A proline at the end of a strand, flanked by a tyrosine on one side and a loop on the other, lay at the centre of this site on a HipA N-terminal subdomain 1 domain-containing protein from Verrucomicrobiota. The binder was a nanobody. All structures and binding outcomes here were computed, and none was measured.

Target: MKKALIYQQGSLAGILEQTEGGTYQFTYTEGYHGEPVSLTMSTEKKMYHFDHFPSFLEGLLPEGERLEAFLKLCKIDRNDYFTQLLTLGEDLVGSLEVYPNYSVNRSNS

Starting nanobody: QVQLVESGGGLVQVGGSLRLSCVVSGSGGSRGILGWYRQAPGKRREMVADIYPKGETEYAGSVKGRFTISRDNAKKTSYLQMNNVKPEDTGVYYCRLEFYDDYWGQGTQVTVSS

A model of the two together, with the target as the first chain:
Amino acid sequence: MKKALIYQQGSLAGILEQTEGGTYQFTYTEGYHGEPVSLTMSTEKKMYHFDHFPSFLEGLLPEGERLEAFLKLCKIDRNDYFTQLLTLGEDLVGSLEVYPNYSVNRSNS
Amino acid sequence: QVQLVESGGGLVQVGGSLRLSCVVSGSGGSRGILGWYRQAPGKRREMVADIYPKGETEYAGSVKGRFTISRDNAKKTSYLQMNNVKPEDTGVYYCRLEFYDDYWGQGTQVTVSS
């Protein structure tokens, strides 16, 4: 199970995690007062649920020739957006930065 | 192979100070969450402090204002400055790394004498 720390303009904004069943949840950290991570994601609502990889993060990933080179170099599946995000980390376009984090499955593994 | 090595434990008088260090092998030492946990005999391991990659900190209520966690990302090291120690601070202190996985050090003993 994958989990990521999401920084907005150098401040910890929240945590993205893949839920059981492959959906996603983003939670703003308590006391976050910076810019929202997306224009449609007010900081007044603390938790956002997504049936698919969040579009505001998908839009930060490379496209076209850059995507193809990136996927080949890093041996990442085209459809594994979360691994793409974690691999790019601090090198995303825009004001967001991503750091990998530990996530414990509910079952012992 | 990720390794976490604690140092700086020992005997300290009530009201005194002690500084613990944890050196992490690998990029998690600069990019992961580093933490300190402790375990007294007969008790469960409890969180003491965490520090995030860019320096944000969290503390257990029992140590807030007395302990300070810090990190040096270039050295992949976290520090726990323990001030005004109390007898209840006695225990084994463990370094923790949260990165792609959960990693623990072997622990260092801290004993607070009256």

Numbering runs sequentially along each chain, not by an antibody scheme. At the start, the nanobody's CDR3 lay against that proline, Pro100, and target Leu86 and Tyr102. CDR2 covered a strand surface that included Leu5, Tyr7 and Leu12, while CDR1 touched Leu5 and the stretch from Val98 to Pro100.

R31S+Y100W was predicted to boost binding greatly and became the incumbent, the design on which further mutations were made. Binder Arg31 had hydrogen-bonded to the backbone of target Val98 and rested on Tyr99 and Pro100. Serine kept the Tyr99 contact and bonded to target Glu90 instead. In CDR3, tryptophan retained the tyrosine's contacts with target Leu86 and Pro100 and also reached Thr83 and Tyr102. Its larger ring plausibly buried more nonpolar surface, though neither mutation was tested alone.

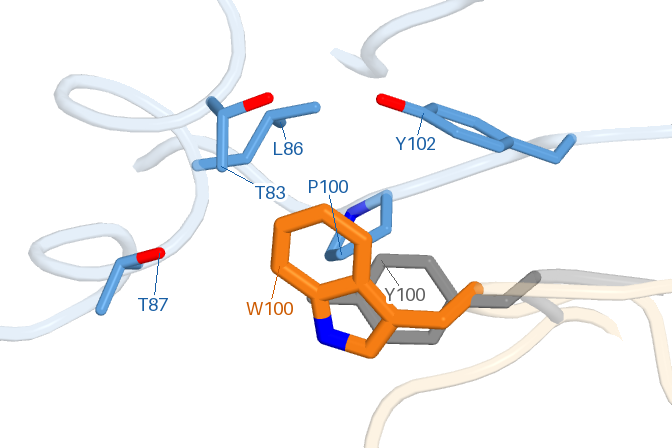
Y100W among target Thr83, Leu86, Thr87, Pro100 and Tyr102, with the old side chain gray, the new one orange and target residues blue. Each close-up shows one of several predicted models, with close polar atoms joined by dashes; the text counts only contacts that most of the models share.

With E56Q+E98Y, predicted affinity was far lower. Binder Glu56 had hydrogen-bonded to target Tyr7, and binder Glu98 to target Asn101. The variant could not be placed reliably on the target, so lost charge and added bulk remained only possible causes.

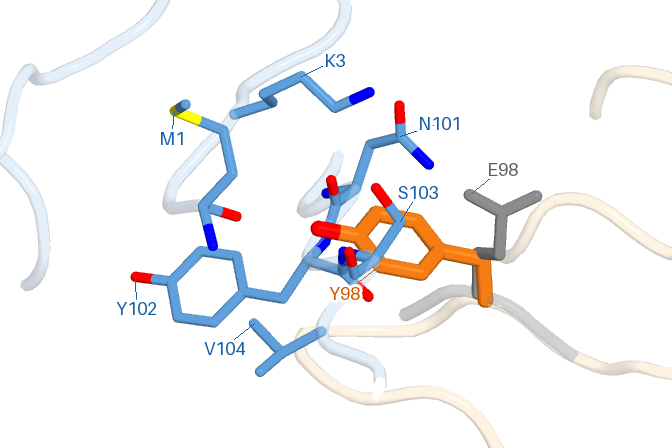
E98Y, overlaid on the earlier pose, near target Asn101, Tyr102 and Ser103.

R96Q+D102S was expected to be a much weaker binder. Binder Arg96 had only grazed target Ser103, and glutamine made no lasting contact. Binder Asp102 had rested on target Ser103 and Val104, whereas serine met Tyr102. A salt bridge appeared between binder Asp50 and target Arg106, but binder Glu98 lost its bond to Asn101 and Trp100 its contact with Tyr102, suggesting a looser hold on the target loop.

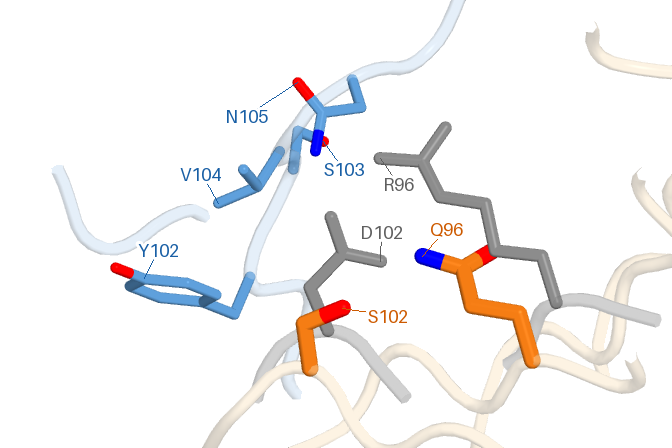
R96Q and D102S beside target Tyr102, Ser103, Val104 and Asn105.

Predicted binding was far weaker for S31M+I33L+Y52F. In the incumbent, Ser31 bonded to target Glu90, Ile33 touched target Leu5, and Tyr52 covered both Leu5 and Leu12. The mutations removed the serine and tyrosine hydroxyls and reshaped a nonpolar side chain, but no dependable complex emerged to show which mattered.

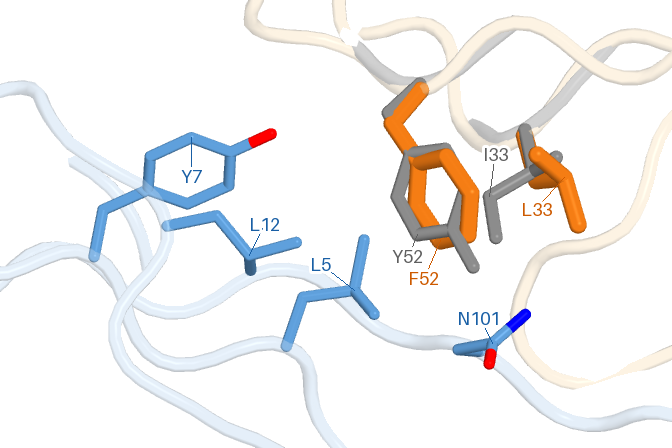
I33L and Y52F, overlaid on the earlier pose, near target Leu5, Tyr7 and Leu12.

P53M+K54Q+E98G was predicted to diminish binding sharply, and its placement was uncertain. Binder Pro53 had sat on target Leu5 and Tyr99, while Lys54 lay along target Tyr7 and Gly10 and formed a salt bridge with Glu97. Glutamine lacked the charge for that bridge, and glycine the side chain that had met target Asn101. Losing a proline and gaining a glycine may also have loosened the loops.

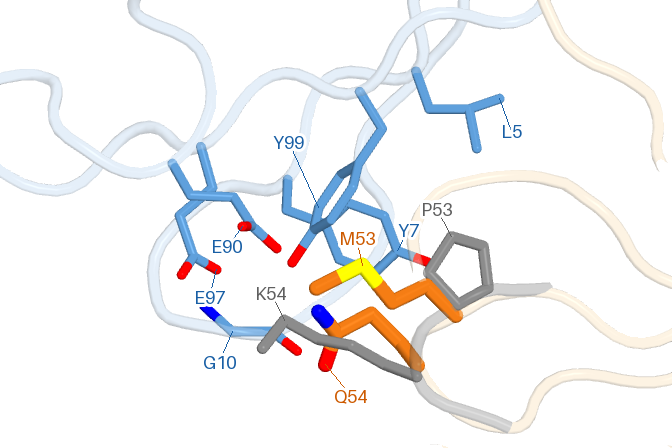
P53M and K54Q, overlaid on the earlier pose, near target Leu5, Tyr7, Glu97 and Tyr99.

For E56D+W100L, predicted affinity was much lower, with no trustworthy bound structure. The shorter aspartate may have fallen short of target Tyr7, and leucine probably could not span the surface from target Thr83 and Leu86 to Pro100 and Tyr102 as tryptophan had.

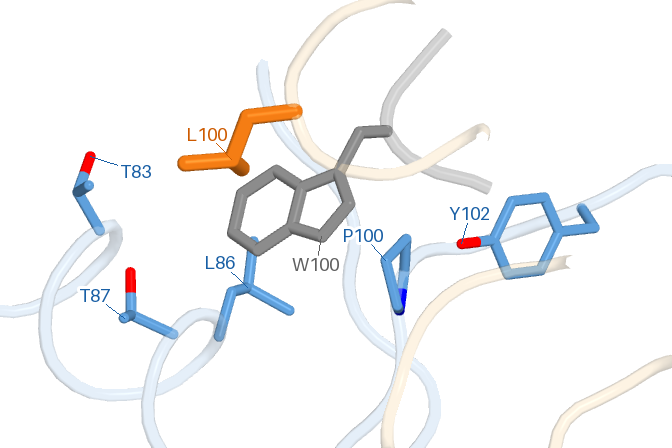
W100L among target Thr83, Leu86, Thr87, Pro100 and Tyr102.

I33L+D101E was expected to be a far weaker binder. Binder Ile33 had contacted target Leu5, and Asp101 had only brushed target Tyr102. The variant's position was unresolved, and these modest contacts did not explain so large a loss. Leucine at 33 had now appeared in two poor variants, though never alone.

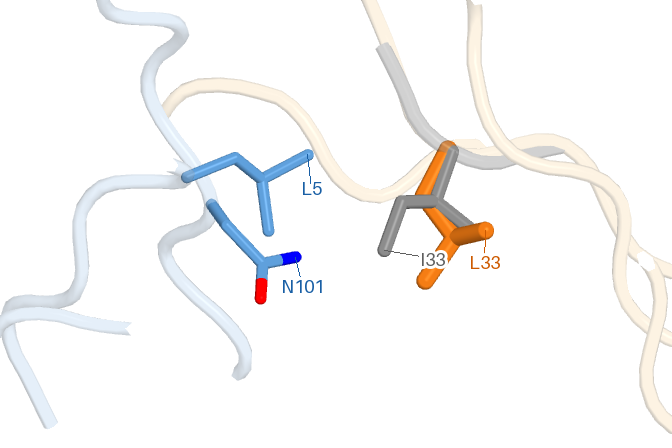
I33L, overlaid on the earlier pose, near target Leu5 and Asn101.

Y52W+K54V made predicted binding much weaker and left the binding mode unclear. Valine could not replace the lysine's salt bridge to target Glu97, and tryptophan may have been too bulky where tyrosine had covered target Leu5 and Leu12.

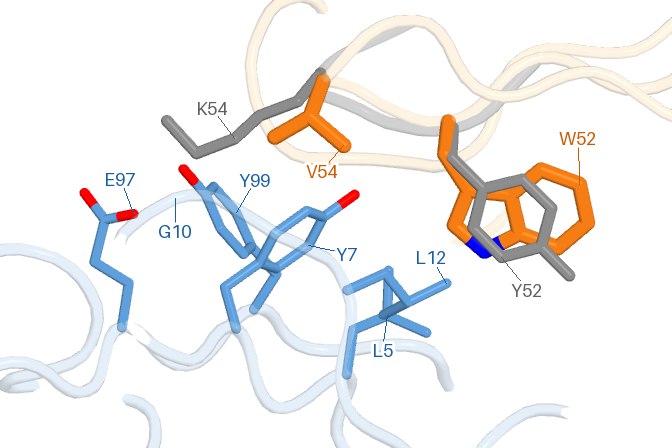
Y52W and K54V, overlaid on the earlier pose, near target Leu5, Tyr7, Leu12 and Glu97.

I33V had higher predicted affinity and became the incumbent. One carbon smaller than isoleucine, valine only skimmed target Leu5 and Asn101. Elsewhere, binder Lys54 gained a backbone hydrogen bond with target Tyr7, while binder Glu98 lost its bond to Asn101. Trimming this side chain may have let CDR2 settle better against the strands.

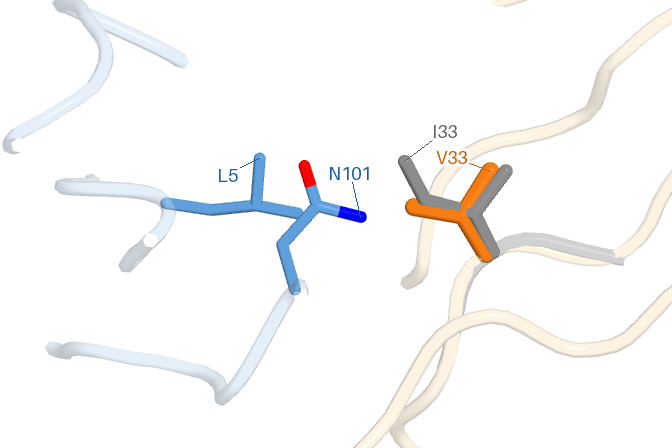
I33V beside target Leu5 and Asn101.

K54I+E98I was predicted to diminish binding greatly, and no reliable arrangement was found. Binder Glu98 had by then only light contacts, whereas Lys54 still paired with target Glu97. Every replacement of that lysine had removed its charge and accompanied a large loss, which implicated the salt bridge without isolating it.

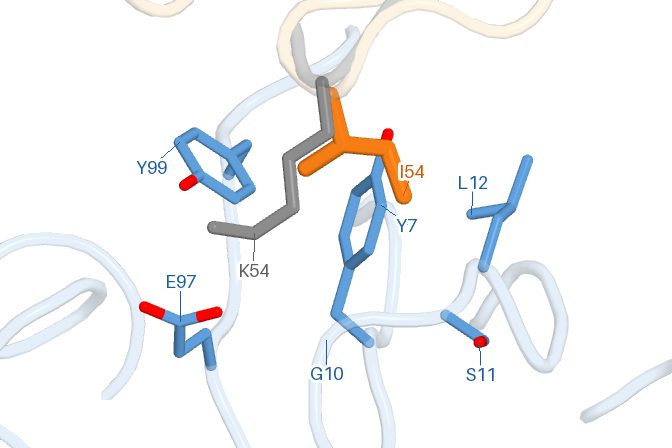
K54I, overlaid on the earlier pose, near target Tyr7, Gly10 and Glu97.

S31M alone gave far lower predicted affinity and no convincing complex. Serine had fitted against target Tyr99 while bonding to Glu90. Methionine, long and nonpolar, probably lacked room beside that acidic residue.

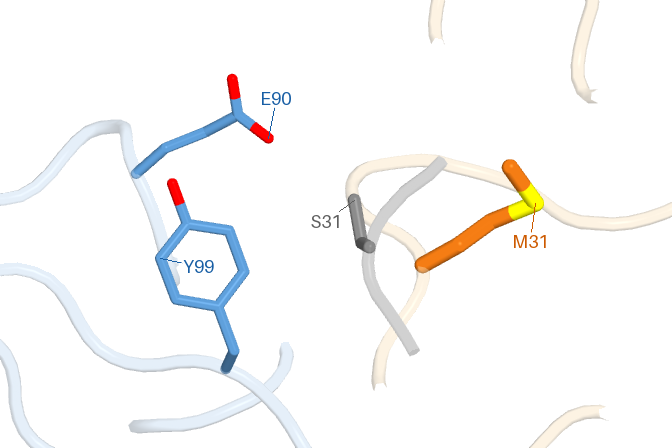
S31M beside target Glu90 and Tyr99.

G29A left predicted binding about the same and was not kept. Neither glycine nor alanine at this CDR1 position made persistent contact with the target.

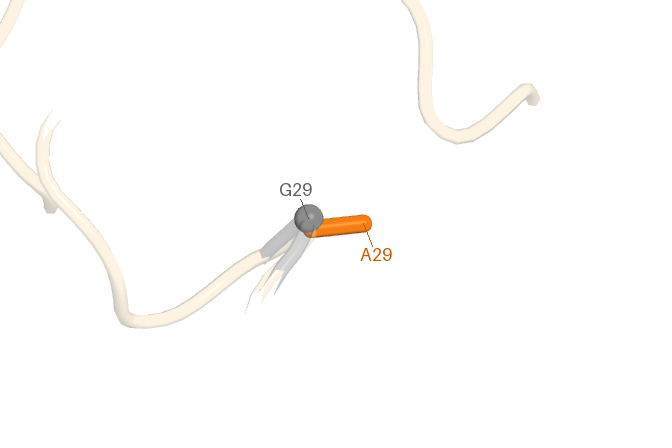
G29A, with no target residue close enough to be drawn.

S31R+W100L was expected to be a much weaker binder and could not be placed with confidence. It restored a long side chain where serine had met target Glu90, and removed the ring that covered target Thr83, Leu86, Thr87, Pro100 and Tyr102. Either mutation could have been responsible.

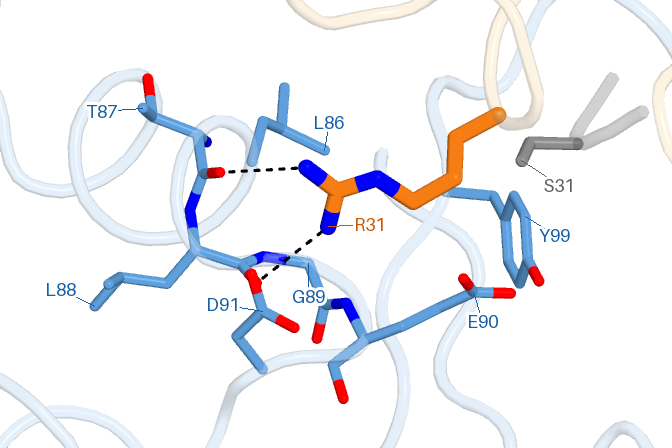
S31R near target Glu90, Asp91 and Tyr99.

Predicted binding was stronger with V33H+F99Y+D101G, which became the incumbent. Where valine had scarcely reached target Asn101, histidine lay against it and formed a hydrogen bond. Binder Tyr99 kept the phenylalanine's contact with target Pro100 and backbone pairing with Tyr102, and the pairing extended to Asn101. Binder Glu98 also settled against Asn101, while Gly101, like the aspartate, only brushed target Tyr102. Closer engagement of Asn101 was a plausible source of the gain.

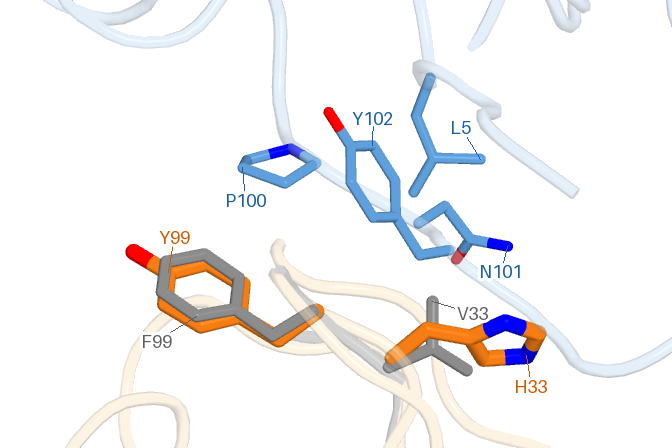
V33H and F99Y near target Leu5, Pro100, Asn101 and Tyr102.

Y99R gave far lower predicted affinity, with no well-defined pose. Arginine could in principle have made the same backbone bonds to target Asn101 and Tyr102, so the likelier cause was exchanging an aromatic ring on target Pro100 for a flexible, charged chain.

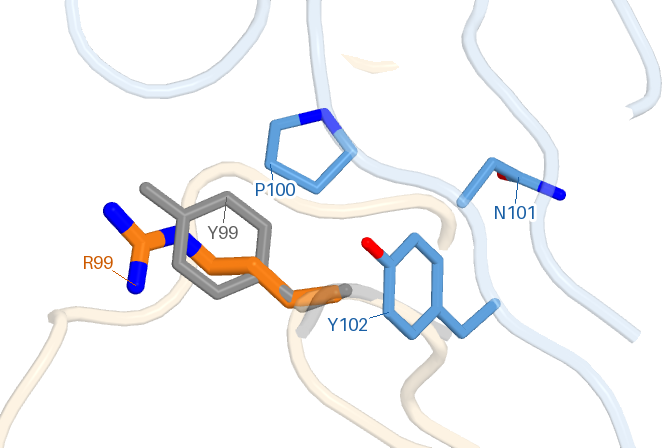
Y99R, overlaid on the earlier pose, near target Pro100, Asn101 and Tyr102.

With Y99F, predicted affinity was essentially unchanged, and the incumbent kept its tyrosine. Phenylalanine preserved the contact with target Pro100 and the backbone pairing, so the hydroxyl appeared dispensable and the earlier gain probably came from V33H, D101G or both. Binder Ser31 lost its bond to target Glu90 at no evident cost, suggesting that its small size mattered more than that bond.

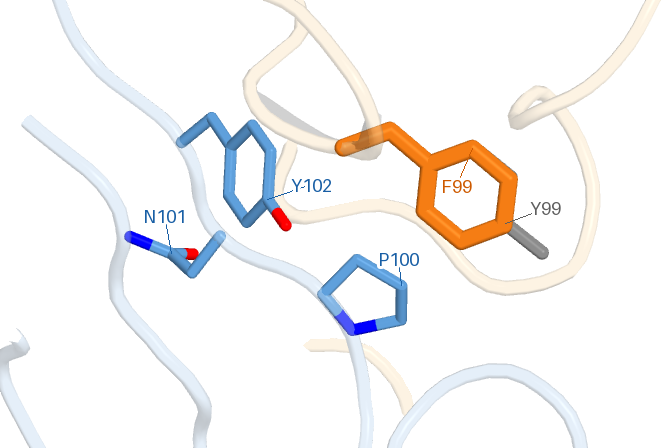
Y99F beside target Pro100, Asn101 and Tyr102.

The best design overall carried R31S+I33H+F99Y+Y100W+D101G. Its interface was modelled with confidence, and its predicted binding was far stronger than that of the starting nanobody.

Final nanobody: QVQLVESGGGLVQVGGSLRLSCVVSGSGGSSGHLGWYRQAPGKRREMVADIYPKGETEYAGSVKGRFTISRDNAKKTSYLQMNNVKPEDTGVYYCRLEYWGDYWGQGTQVTVSS

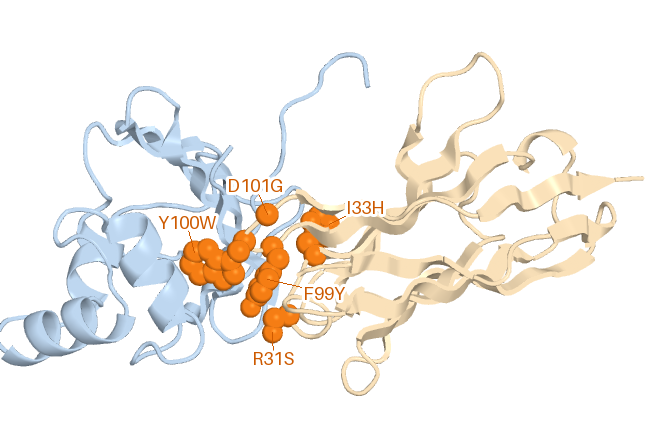
The final complex, with the target pale blue, the binder pale orange and side chains that differ from the start as orange spheres.

The predictions favored a binder that surrounded target Pro100 with aromatic rings: phenylalanine or tyrosine at binder position 99, its backbone paired with the target loop, and tryptophan at 100, reaching the helix around target Leu86. In CDR1 they favored a small serine at 31 and, in company with Gly101, a histidine at 33 that could bond to target Asn101. The rest of the interface rested on binder Tyr52 and Pro53 over target Leu5, Lys54 opposite target Glu97, Glu56 at target Tyr7, and Glu98 and Asp102 along the target loop, although these were changed only in combinations. The clearest things to avoid were methionine at 31 and arginine at 99, each enough alone to weaken predicted binding greatly. With less certainty, the predictions also disfavored leucine at 33 or 100 and an uncharged residue at 54.